Interviewer: The target is large ribosomal subunit protein bL17 from Thermotoga maritima: MRHRVKRHKLGRYGSHRKSLLRNLSREIVEHGSIVTTTAKAKALKTFMDKLVSKAIEAATTDDRARSVHLRRQINAVLGDRRLTNKLVDEIAKNYVGRRGGYVRVLRIGFRRGDAAEMSLVQLVEASSQEG

The starting antibody Fv, numbered sequentially along each chain, is: VH: QVQLQESGAGLVKPSETLSLTCGVAGGSISFHPWSWIRQPPGKGLEWIGEILSVAITNYNPSLKSRVTISVDTSKSQFSLKLSSVTAADTAVYYCARLGEKNNAIARFAYWGQGTLVTVSS VL: DIQMTQSPSILSASVGDRVTITCRASQSIRGYFAWYQQKPGKAPTLVIYDASNLFSGVPSRFSGTESGTEFTLTISSLQPDDFATYYCQQRYIMSWTFGQGTKLEIK

The two are predicted to dock like this:
């Protein structure tokens, strides 16, 4: 039985969660990696794996109407046409044939001040043996 | 096994920029934090900084204003530049990769052999 | 920042002796801690990770323990190969800090 994914506890309601995840997702699409709290990183991994999967389908489907529809859905998430196009036209092509695991979380220590656990969230290199 | 090797000029004049490269063999460079550590002659180890990704670095605050660490994935290399050097920057410089299971916390498992850089007129 | 204070700075001992080197953290580091061995002219090598775990290939005469903010490295019966400088390191709070080192000398 596949484990059900619950909403990660970020202390925020749906529209505020979408805004937070939008901003973090833009960073990953723009730069390939970000550092954030481990709690946000886990939520972001789940969110980004789905977004990349959608972008791969948008880039590879023979159905033009489906491709346009998926690209519009991705743009609704990112709110940035340039980053949407980068995700679909550049990034997603690196993962054709791969089944999930597009984004990884690496724990990197605890920050000064509040000692929050920090993680690196990054796009996996498509040719990597380490997944 | 992952192997690391430092290269670069062993003598640098004061006020110039120290520049080193670490070649990485036997593994992917893209998914690991990569560190520079130095050791002045007869002294202890000092962490200089690390590169976590192409766009993300973490530097020792005492050196931050003079340090740049970068990565070139096409060459399987990462690099250190330390600007405005003085005699106090004379040290053996090591490159390193954290831990054997992509656990970036608490240890260094792979070290280069080190290269001495002398800052002298 | 977290300070790592090693003692003693220099330890003289004979082959066969049991020795203990200590490292104290200025605050709790929750076991995010390692010991390294360094021989002259060589890079450091990992001895103990996560405070008490022996790194692969390290002889079983080495052991590490943690009590509060105090960490110990023990060598149960010194061998000639063990004369080196030992460094502790914390990786709990960025930036990563080494202790000053303990030189273990033959006497």
């Amino acid at each position: 039985m596949r484990h059900r994914v619950k909403r990660h506890k970020l202390g925020r309601y749906g529209s505020h969660r979408k805004s937070l995840l939008r901003n973090l997702s833009r960073e990953i699409v723009e730069h390939g990696s970000i550092v954030t709290t481990t709690a946000k990183a886990k939520a972001l991994k789940t969110f980004m794996d789905k977004l990349v999967s959608k972008a791969i389908e948008a880039a590879t489907t023979d159905d033009r109407a489906r491709s346009v529809h998926l690209r519009r859905q991705i743009n609704a998430v990112l709110g940035d046409r340039r980053l949407t196009n980068k995700l679909v036209d550049e990034i997603a092509k690196n993962y054709v044939g791969r089944r999930g695991g597009y984004v990884r979380v690496l724990r990197i220590g605890f920050r000064r001040g509040d000692a929050a656990e920090m993680s690196l969230v990054q796009l996996v290199e498509a040719s990597s043996q380490e997944g | 096994q992952v192997q690391l090797q430092e290269s670069g000029a062993g003598l640098v004049k004061p006020s110039e920029t120290l520049s080193l490269t670490c070649g990485v063999a036997g593994g992917s460079i893209s998914f690991h934090p990569w560190s520079w550590i130095r050791q002045p002659p007869g002294k202890g180890l000092e962490w200089i900084g690390e590169i976590l990704s192409v766009a993300i670095t973490n530097y020792n605050p005492s050196l931050k204003s003079r340090v740049t660490i970068s990565v070139d994935t096409s060459k399987s290399q990462f690099s250190l530049k330390l600007s405005s050097v003085t005699a106090a920057d004379t040290a053996v410089y090591y490159c390193a990769r954290l831990g054997e299971k992509n656990n970036a916390i608490a240890r260094f498992a792979y070290w280069g052999q080190g290269t001495l850089v002398t800052v002298s007129s | 920042d977290i300070q790592m204070t090693q003692s003693p700075s220099i330890l003289s001992a004979s082959v066969g002796d049991r020795v203990t080197i200590t490292c104290r953290a200025s605050q709790s580091i929750r076991g995010y801690f390692a010991w390294y061995q360094q021989k002259p002219g060589k890079a450091p090598t990992l001895v103990i990770y996560d405070a008490s775990n022996l790194f692969s290939g390290v002889p079983s005469r080495f052991s590490g323990t943690e009590s509060g903010t105090e960490f110990t490295l023990t060598i149960s019966s010194l061998q000639p190969d063990d004369f080196a400088t030992y460094y502790c390191q914390q990786r709990y709070i960025m930036s990563w800090t080494f202790g000053q080192g303990t030189k273990l000398e033959i006497k």

Designer: All structures and binding effects here are computed predictions, not laboratory measurements.

Interviewer: What does VL R30Y do to binding?

Designer: Predicted binding is about unchanged. In CDR-L1, arginine only grazes target F110, and tyrosine finds no lasting contact. The starting design remains the parent, on which substitutions are made.

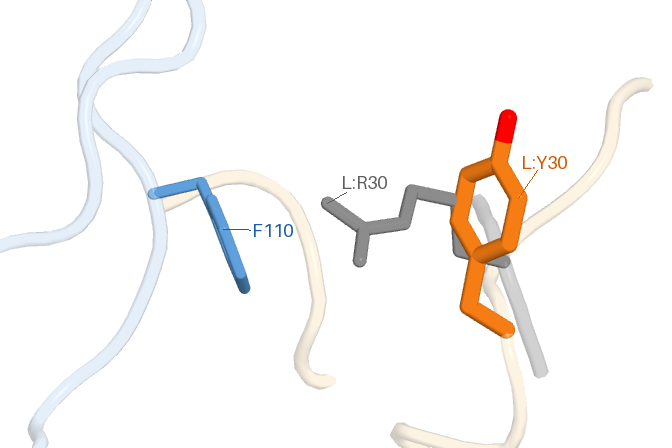
VL R30Y near target F110, with the old side chain gray, the new orange and the target blue. Only one of the repeated predictions is pictured each time, with dashes for its possible hydrogen bonds; the discussion ignores those that don't recur across predictions.

Interviewer: Would VH L52H+N102D with VL I93S+S95P bind more weakly or more strongly?

Designer: Probably neither; the prediction is roughly equal. VH D102 gains a salt bridge to target K45, while VL S93 gives up isoleucine's packing on target F110, R111, R112 and A115. These may offset each other.

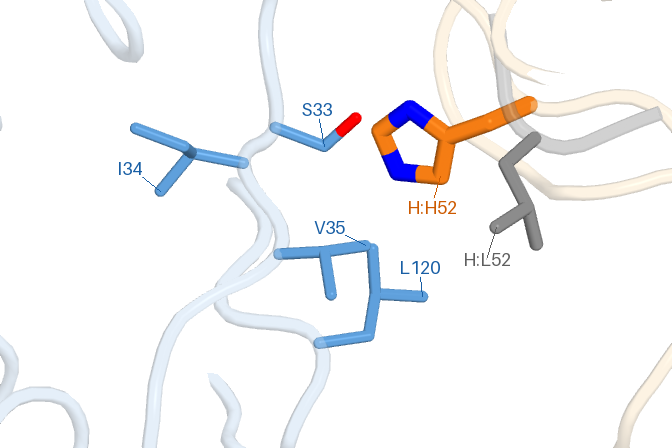
VH L52H near target S33, I34, V35 and L120, with the old binder overlaid on the new pose.

Interviewer: Does VL S95P alone strengthen binding?

Designer: Yes, predicted binding strengthens, and this becomes the parent. The CDR-L3 residue merely loses a faint contact with target R112, which doesn't explain the gain. The pose shifts, so proline may favor a useful loop shape.

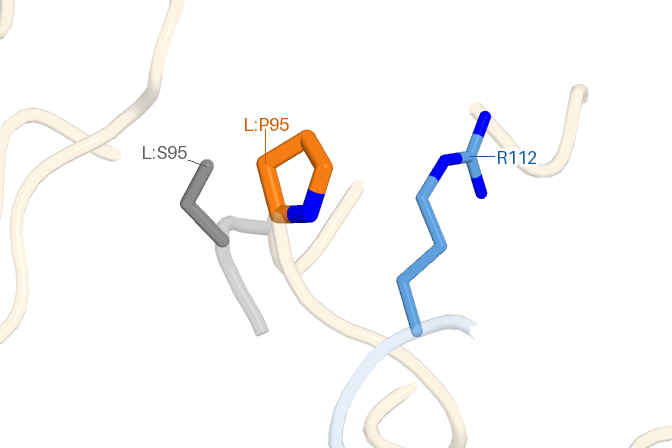
VL S95P near target R112.

Interviewer: Claim: VH A104R with VL R91Y+Y92F+I93S beats the parent. Agree or disagree?

Designer: Disagree; it's predicted to be about equal. VH R104 packs against target R107, but brings like charges together and loses alanine's backbone hydrogen bond there. VL Y91 loses a hydrogen bond to target I108, while VL F92 still holds target F110.

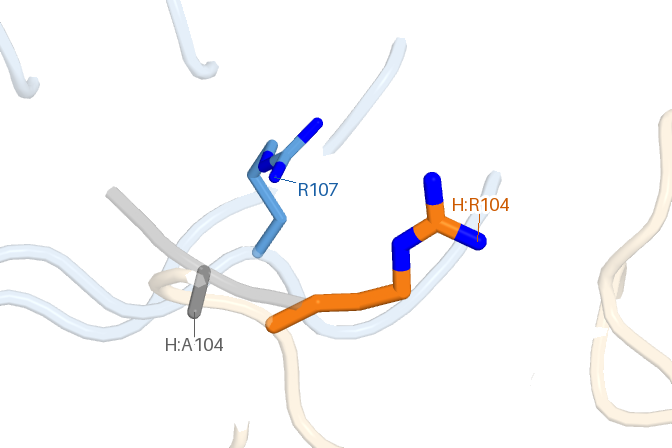
VH A104R near target R107.

Interviewer: Is VH L52H+N102D with VL Y92F+W96Y expected to increase affinity?

Designer: No, a decrease is expected. VH H52 leaves target I108 and L120 for V35, and VL Y96 only skims target I108, where tryptophan packs. Poorer hydrophobic coverage may outweigh VH D102's salt bridge to target K45.

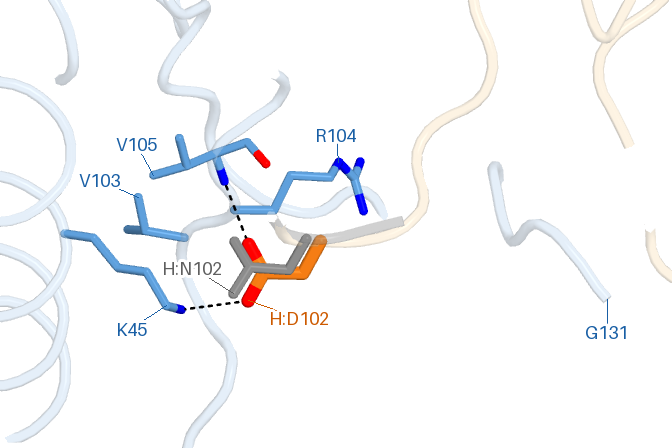
VH N102D near target K45, R104 and V105.

Interviewer: Tell me if VL R91Y alone compromises binding.

Designer: Yes, predicted binding suffers. This CDR-L3 arginine hydrogen-bonds to the backbone of target I108, whereas tyrosine makes no lasting contact and the pose moves. The bond may help seat this particular parent.

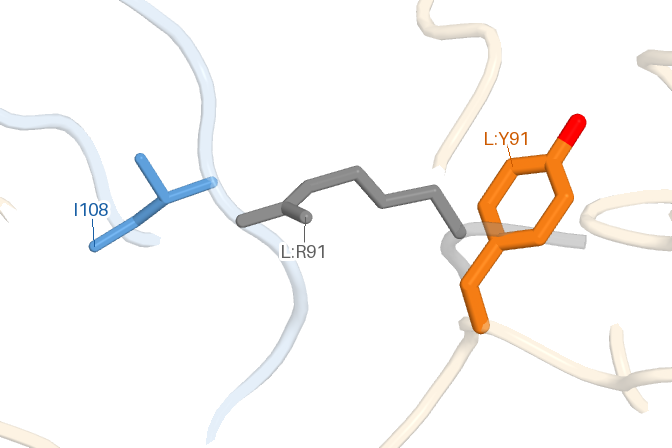
VL R91Y near target I108.

Interviewer: Explain what VH N102D does by itself.

Designer: It leaves predicted binding about the same. In CDR-H3, aspartate keeps asparagine's contacts with target K45, R104 and V105 and adds a salt bridge to K45. Stripping water from the charges may cancel the benefit.

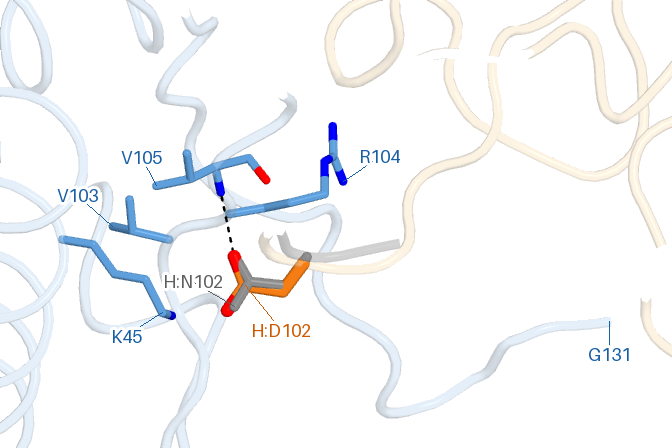
VH N102D beside target K45, R104 and V105.

Interviewer: Would VL W96Y bind more weakly than the parent, or more strongly?

Designer: Roughly equally, by prediction. Tryptophan's packing against target I108 gives way to a hydrogen bond with that residue's backbone, apparently an even trade.

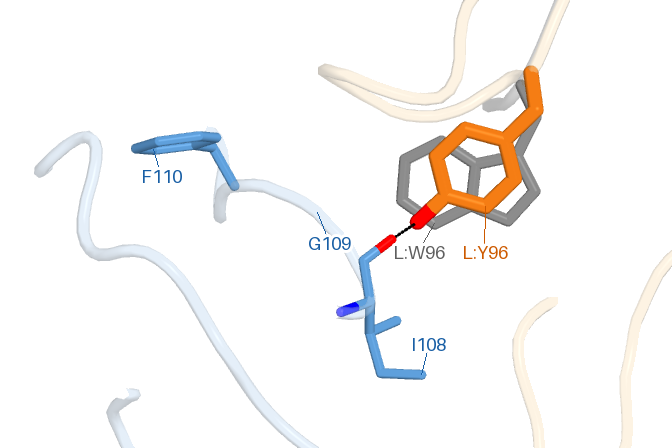
VL W96Y near target I108, G109 and F110.

Interviewer: Does VH E100W+N102L+A104W with VL W96M strengthen binding?

Designer: No, modelled binding weakens. The new tryptophans add packing, but CDR-H3 loses a salt bridge to target R104 and hydrogen bonds to the backbone of target V105 and R107. VL M96 also releases target I108. Added bulk seems a poor replacement.

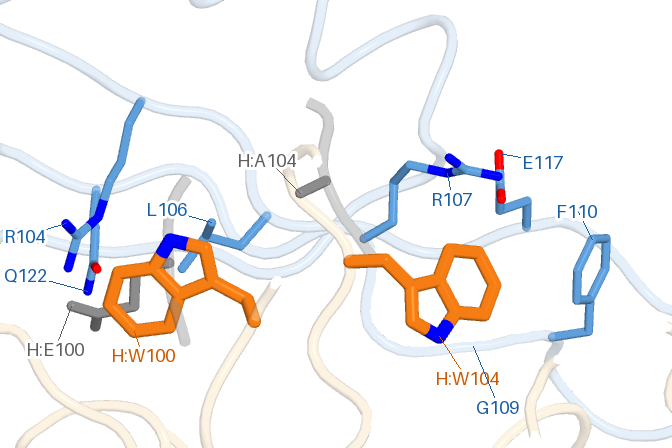
VH E100W+A104W near target R104, L106, R107 and F110.

Interviewer: Claim: VH P33F+N103D+A104R with VL Y32W binds better. Agree?

Designer: Agree, though the predicted gain is slight. This becomes the parent. VH D103 forms a salt bridge with target R107, perhaps easing the like charge of VH R104. In CDR-L1, VL W32 trades tyrosine's hydrogen bonds for packing along target R107 through F110. VH F33 makes only glancing contact. No substitution can take sole credit.

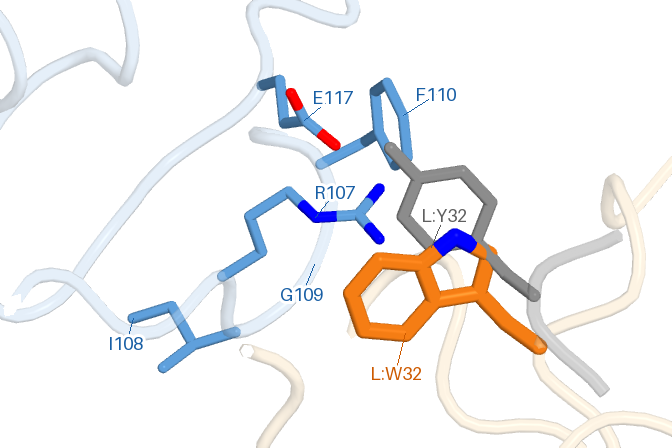
VL Y32W near target R107, I108, G109, F110 and E117.

Interviewer: Is VL R91Y expected to increase this parent's affinity?

Designer: No, little change is expected. The hydrogen bond to target I108 disappears again, but VH F33 and VL W96 now pack against that residue, possibly compensating.

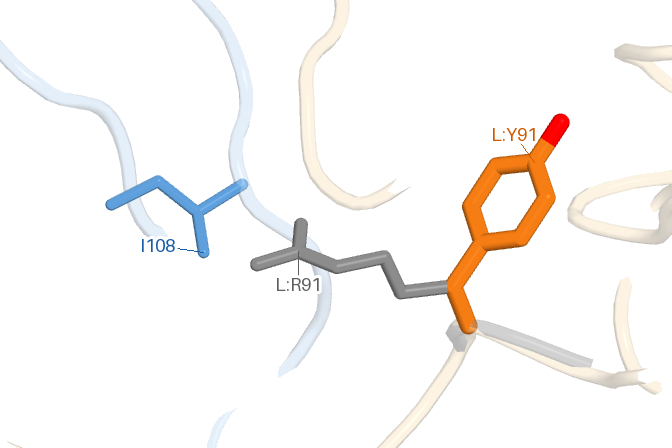
VL R91Y beside target I108.

Interviewer: Tell me if VH S30R+V54S+A109G with VL M94L compromises binding.

Designer: No, predicted binding stays about level. These VH positions make no stable target contact before or after. VL L94 keeps its hydrogen bond to target R112, which uses the binder's backbone.

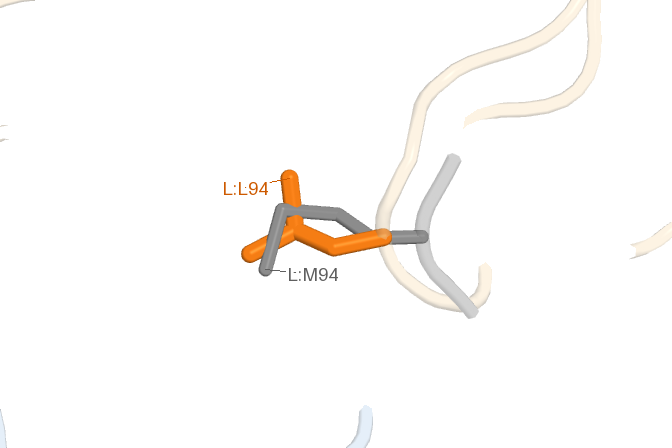
A close-up of VL M94L.

Interviewer: What does VH N102D+I105Y with VL Y92L+P95Y do?

Designer: It greatly impairs predicted binding. VH Y105 keeps the backbone bond to target R107 but loses isoleucine's packing on target L120, while VL L92 retains its contacts with target F110. Poor aromatic fit or removal of the helpful proline could be responsible.

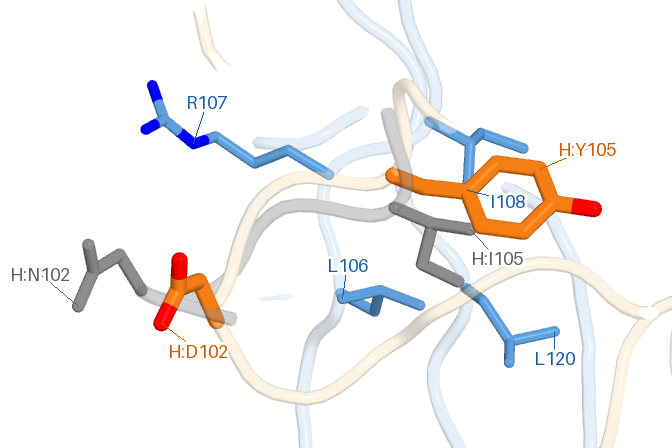
VH N102D+I105Y near target L106, R107, I108 and L120.

Interviewer: Would VH A55G with VL G31D+R91Y+I93S be weaker or stronger?

Designer: Slightly stronger in the prediction, so it becomes the parent. VL S93 exchanges packing on target F110 and R112 for a hydrogen bond to F110's backbone. VL Y91 loses the bond to target I108, where VL W96 gains packing. VH G55 and VL D31 make no lasting contact, and individual contributions remain unresolved.

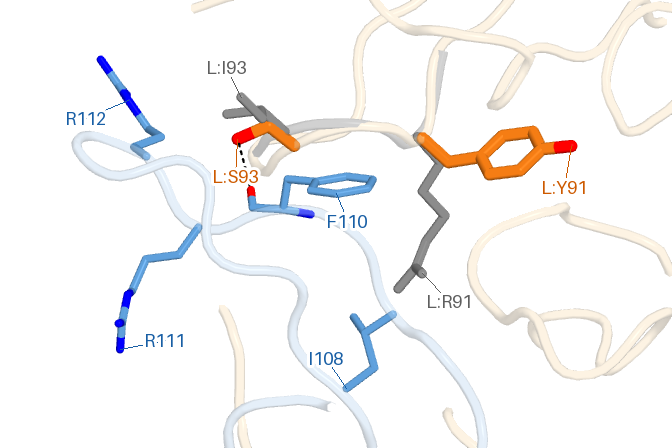
VL R91Y+I93S near target I108, F110, R111 and R112.

Interviewer: Does VL W96Y strengthen binding here?

Designer: No, predicted binding stays about the same. The smaller ring only brushes target I108, but contacts appear elsewhere, including VH I56 against target V35.

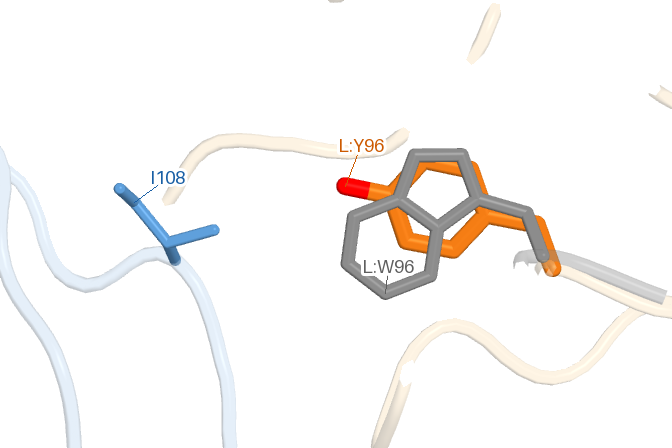
VL W96Y near target I108.

Interviewer: Claim: VH L52Q+E100R+R104W+I105F is a better binder. Agree?

Designer: Disagree; it's predicted to be far worse, with no reliable placement, so new contacts can't be read. In the parent, VH L52 and I105 cover target L120, and VH E100 pairs with target R104. Reversing that charge is one plausible problem.

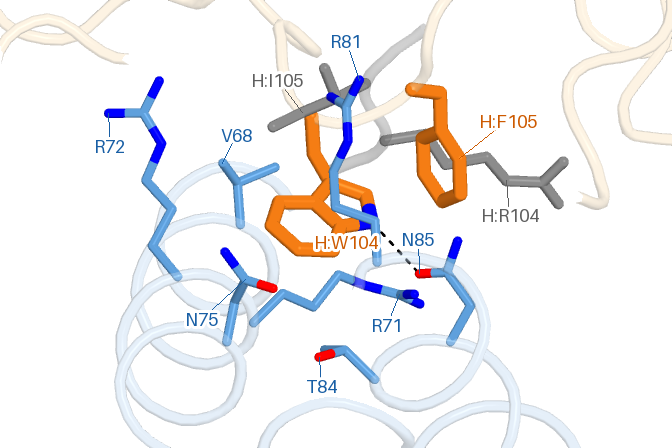
VH R104W+I105F with target V68, R71, R72 and N75, the old binder overlaid on the new pose.

Interviewer: Is VH R104F alone expected to increase affinity?

Designer: No, a large decrease is expected, and the pose is again uncertain. The parent's arginine sits near positively charged target R107, so the contacts don't explain why replacing it costs so much.

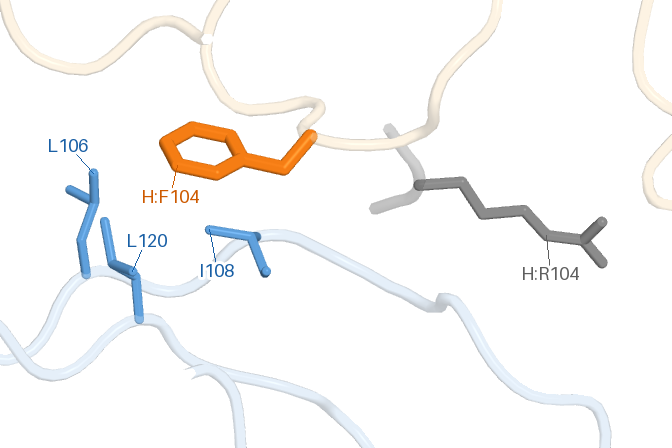
VH R104F with target L106, I108 and L120, the old binder overlaid on the new pose.

Interviewer: Tell me if VH I105E+A106I with VL Y92S+S93F compromises binding.

Designer: Yes, predicted binding is compromised. VH E105 loses target L120 and puts a charge against hydrophobic target L106 and I108, probably a poor match. VH I106 makes no lasting contact. VL S92 loses the ring's packing on target F110, although VL F93 adds packing there.

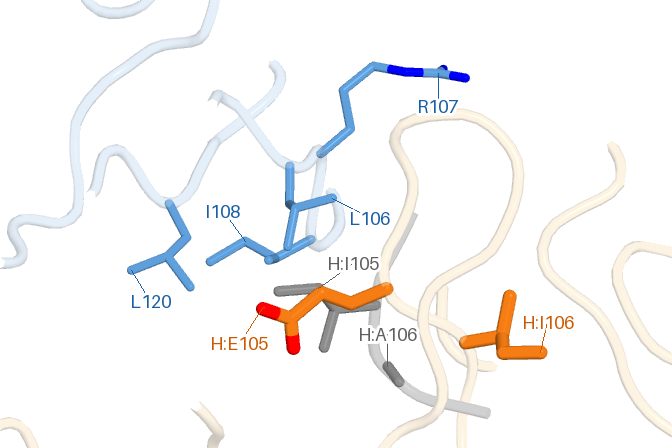
VH I105E+A106I near target L106, R107, I108 and L120.

Interviewer: Which design ranks best overall?

Designer: The one carrying VH P33F+A55G+N103D+A104R and VL G31D+Y32W+R91Y+I93S+S95P. It has a confident modelled interface and is predicted to bind far better than the start.

Its sequence is: VH: QVQLQESGAGLVKPSETLSLTCGVAGGSISFHFWSWIRQPPGKGLEWIGEILSVGITNYNPSLKSRVTISVDTSKSQFSLKLSSVTAADTAVYYCARLGEKNDRIARFAYWGQGTLVTVSS VL: DIQMTQSPSILSASVGDRVTITCRASQSIRDWFAWYQQKPGKAPTLVIYDASNLFSGVPSRFSGTESGTEFTLTISSLQPDDFATYYCQQYYSMPWTFGQGTKLEIK

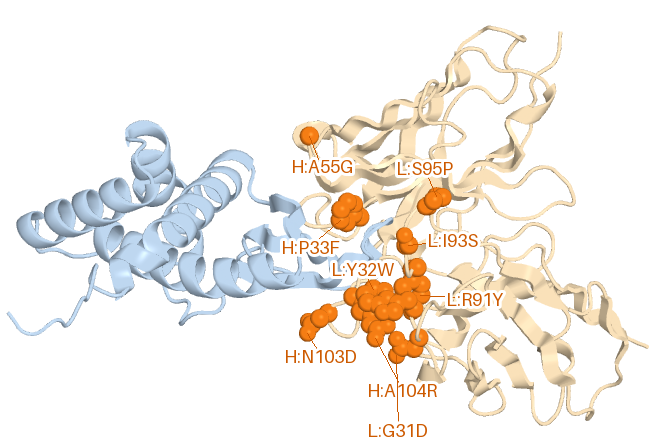
The whole final complex, target pale blue and binder pale orange, with side chains that differ from the start as orange spheres.

Interviewer: What does this target want from a binder?

Designer: The predictions favor hydrogen bonds along its strand backbone: VH D103 and I105 with target R107, and VL Y92 and S93 with target F110. Around these, they favor aliphatic VH L52 and I105 on target L120, aromatic VL W32 and Y92 on target F110, and VH F31 against target Q122, L123 and E125. Acidic VH E100 and VL D1 meet target R104 and R112 respectively. Proline at VL 95 is the only substitution that helps in isolation, perhaps through loop shape.

The predictions argue against phenylalanine at VH 104. Less certainly, since these come in combinations, they disfavor tryptophan there, aromatic or charged residues at VH 105, and losing the acid at VH 100.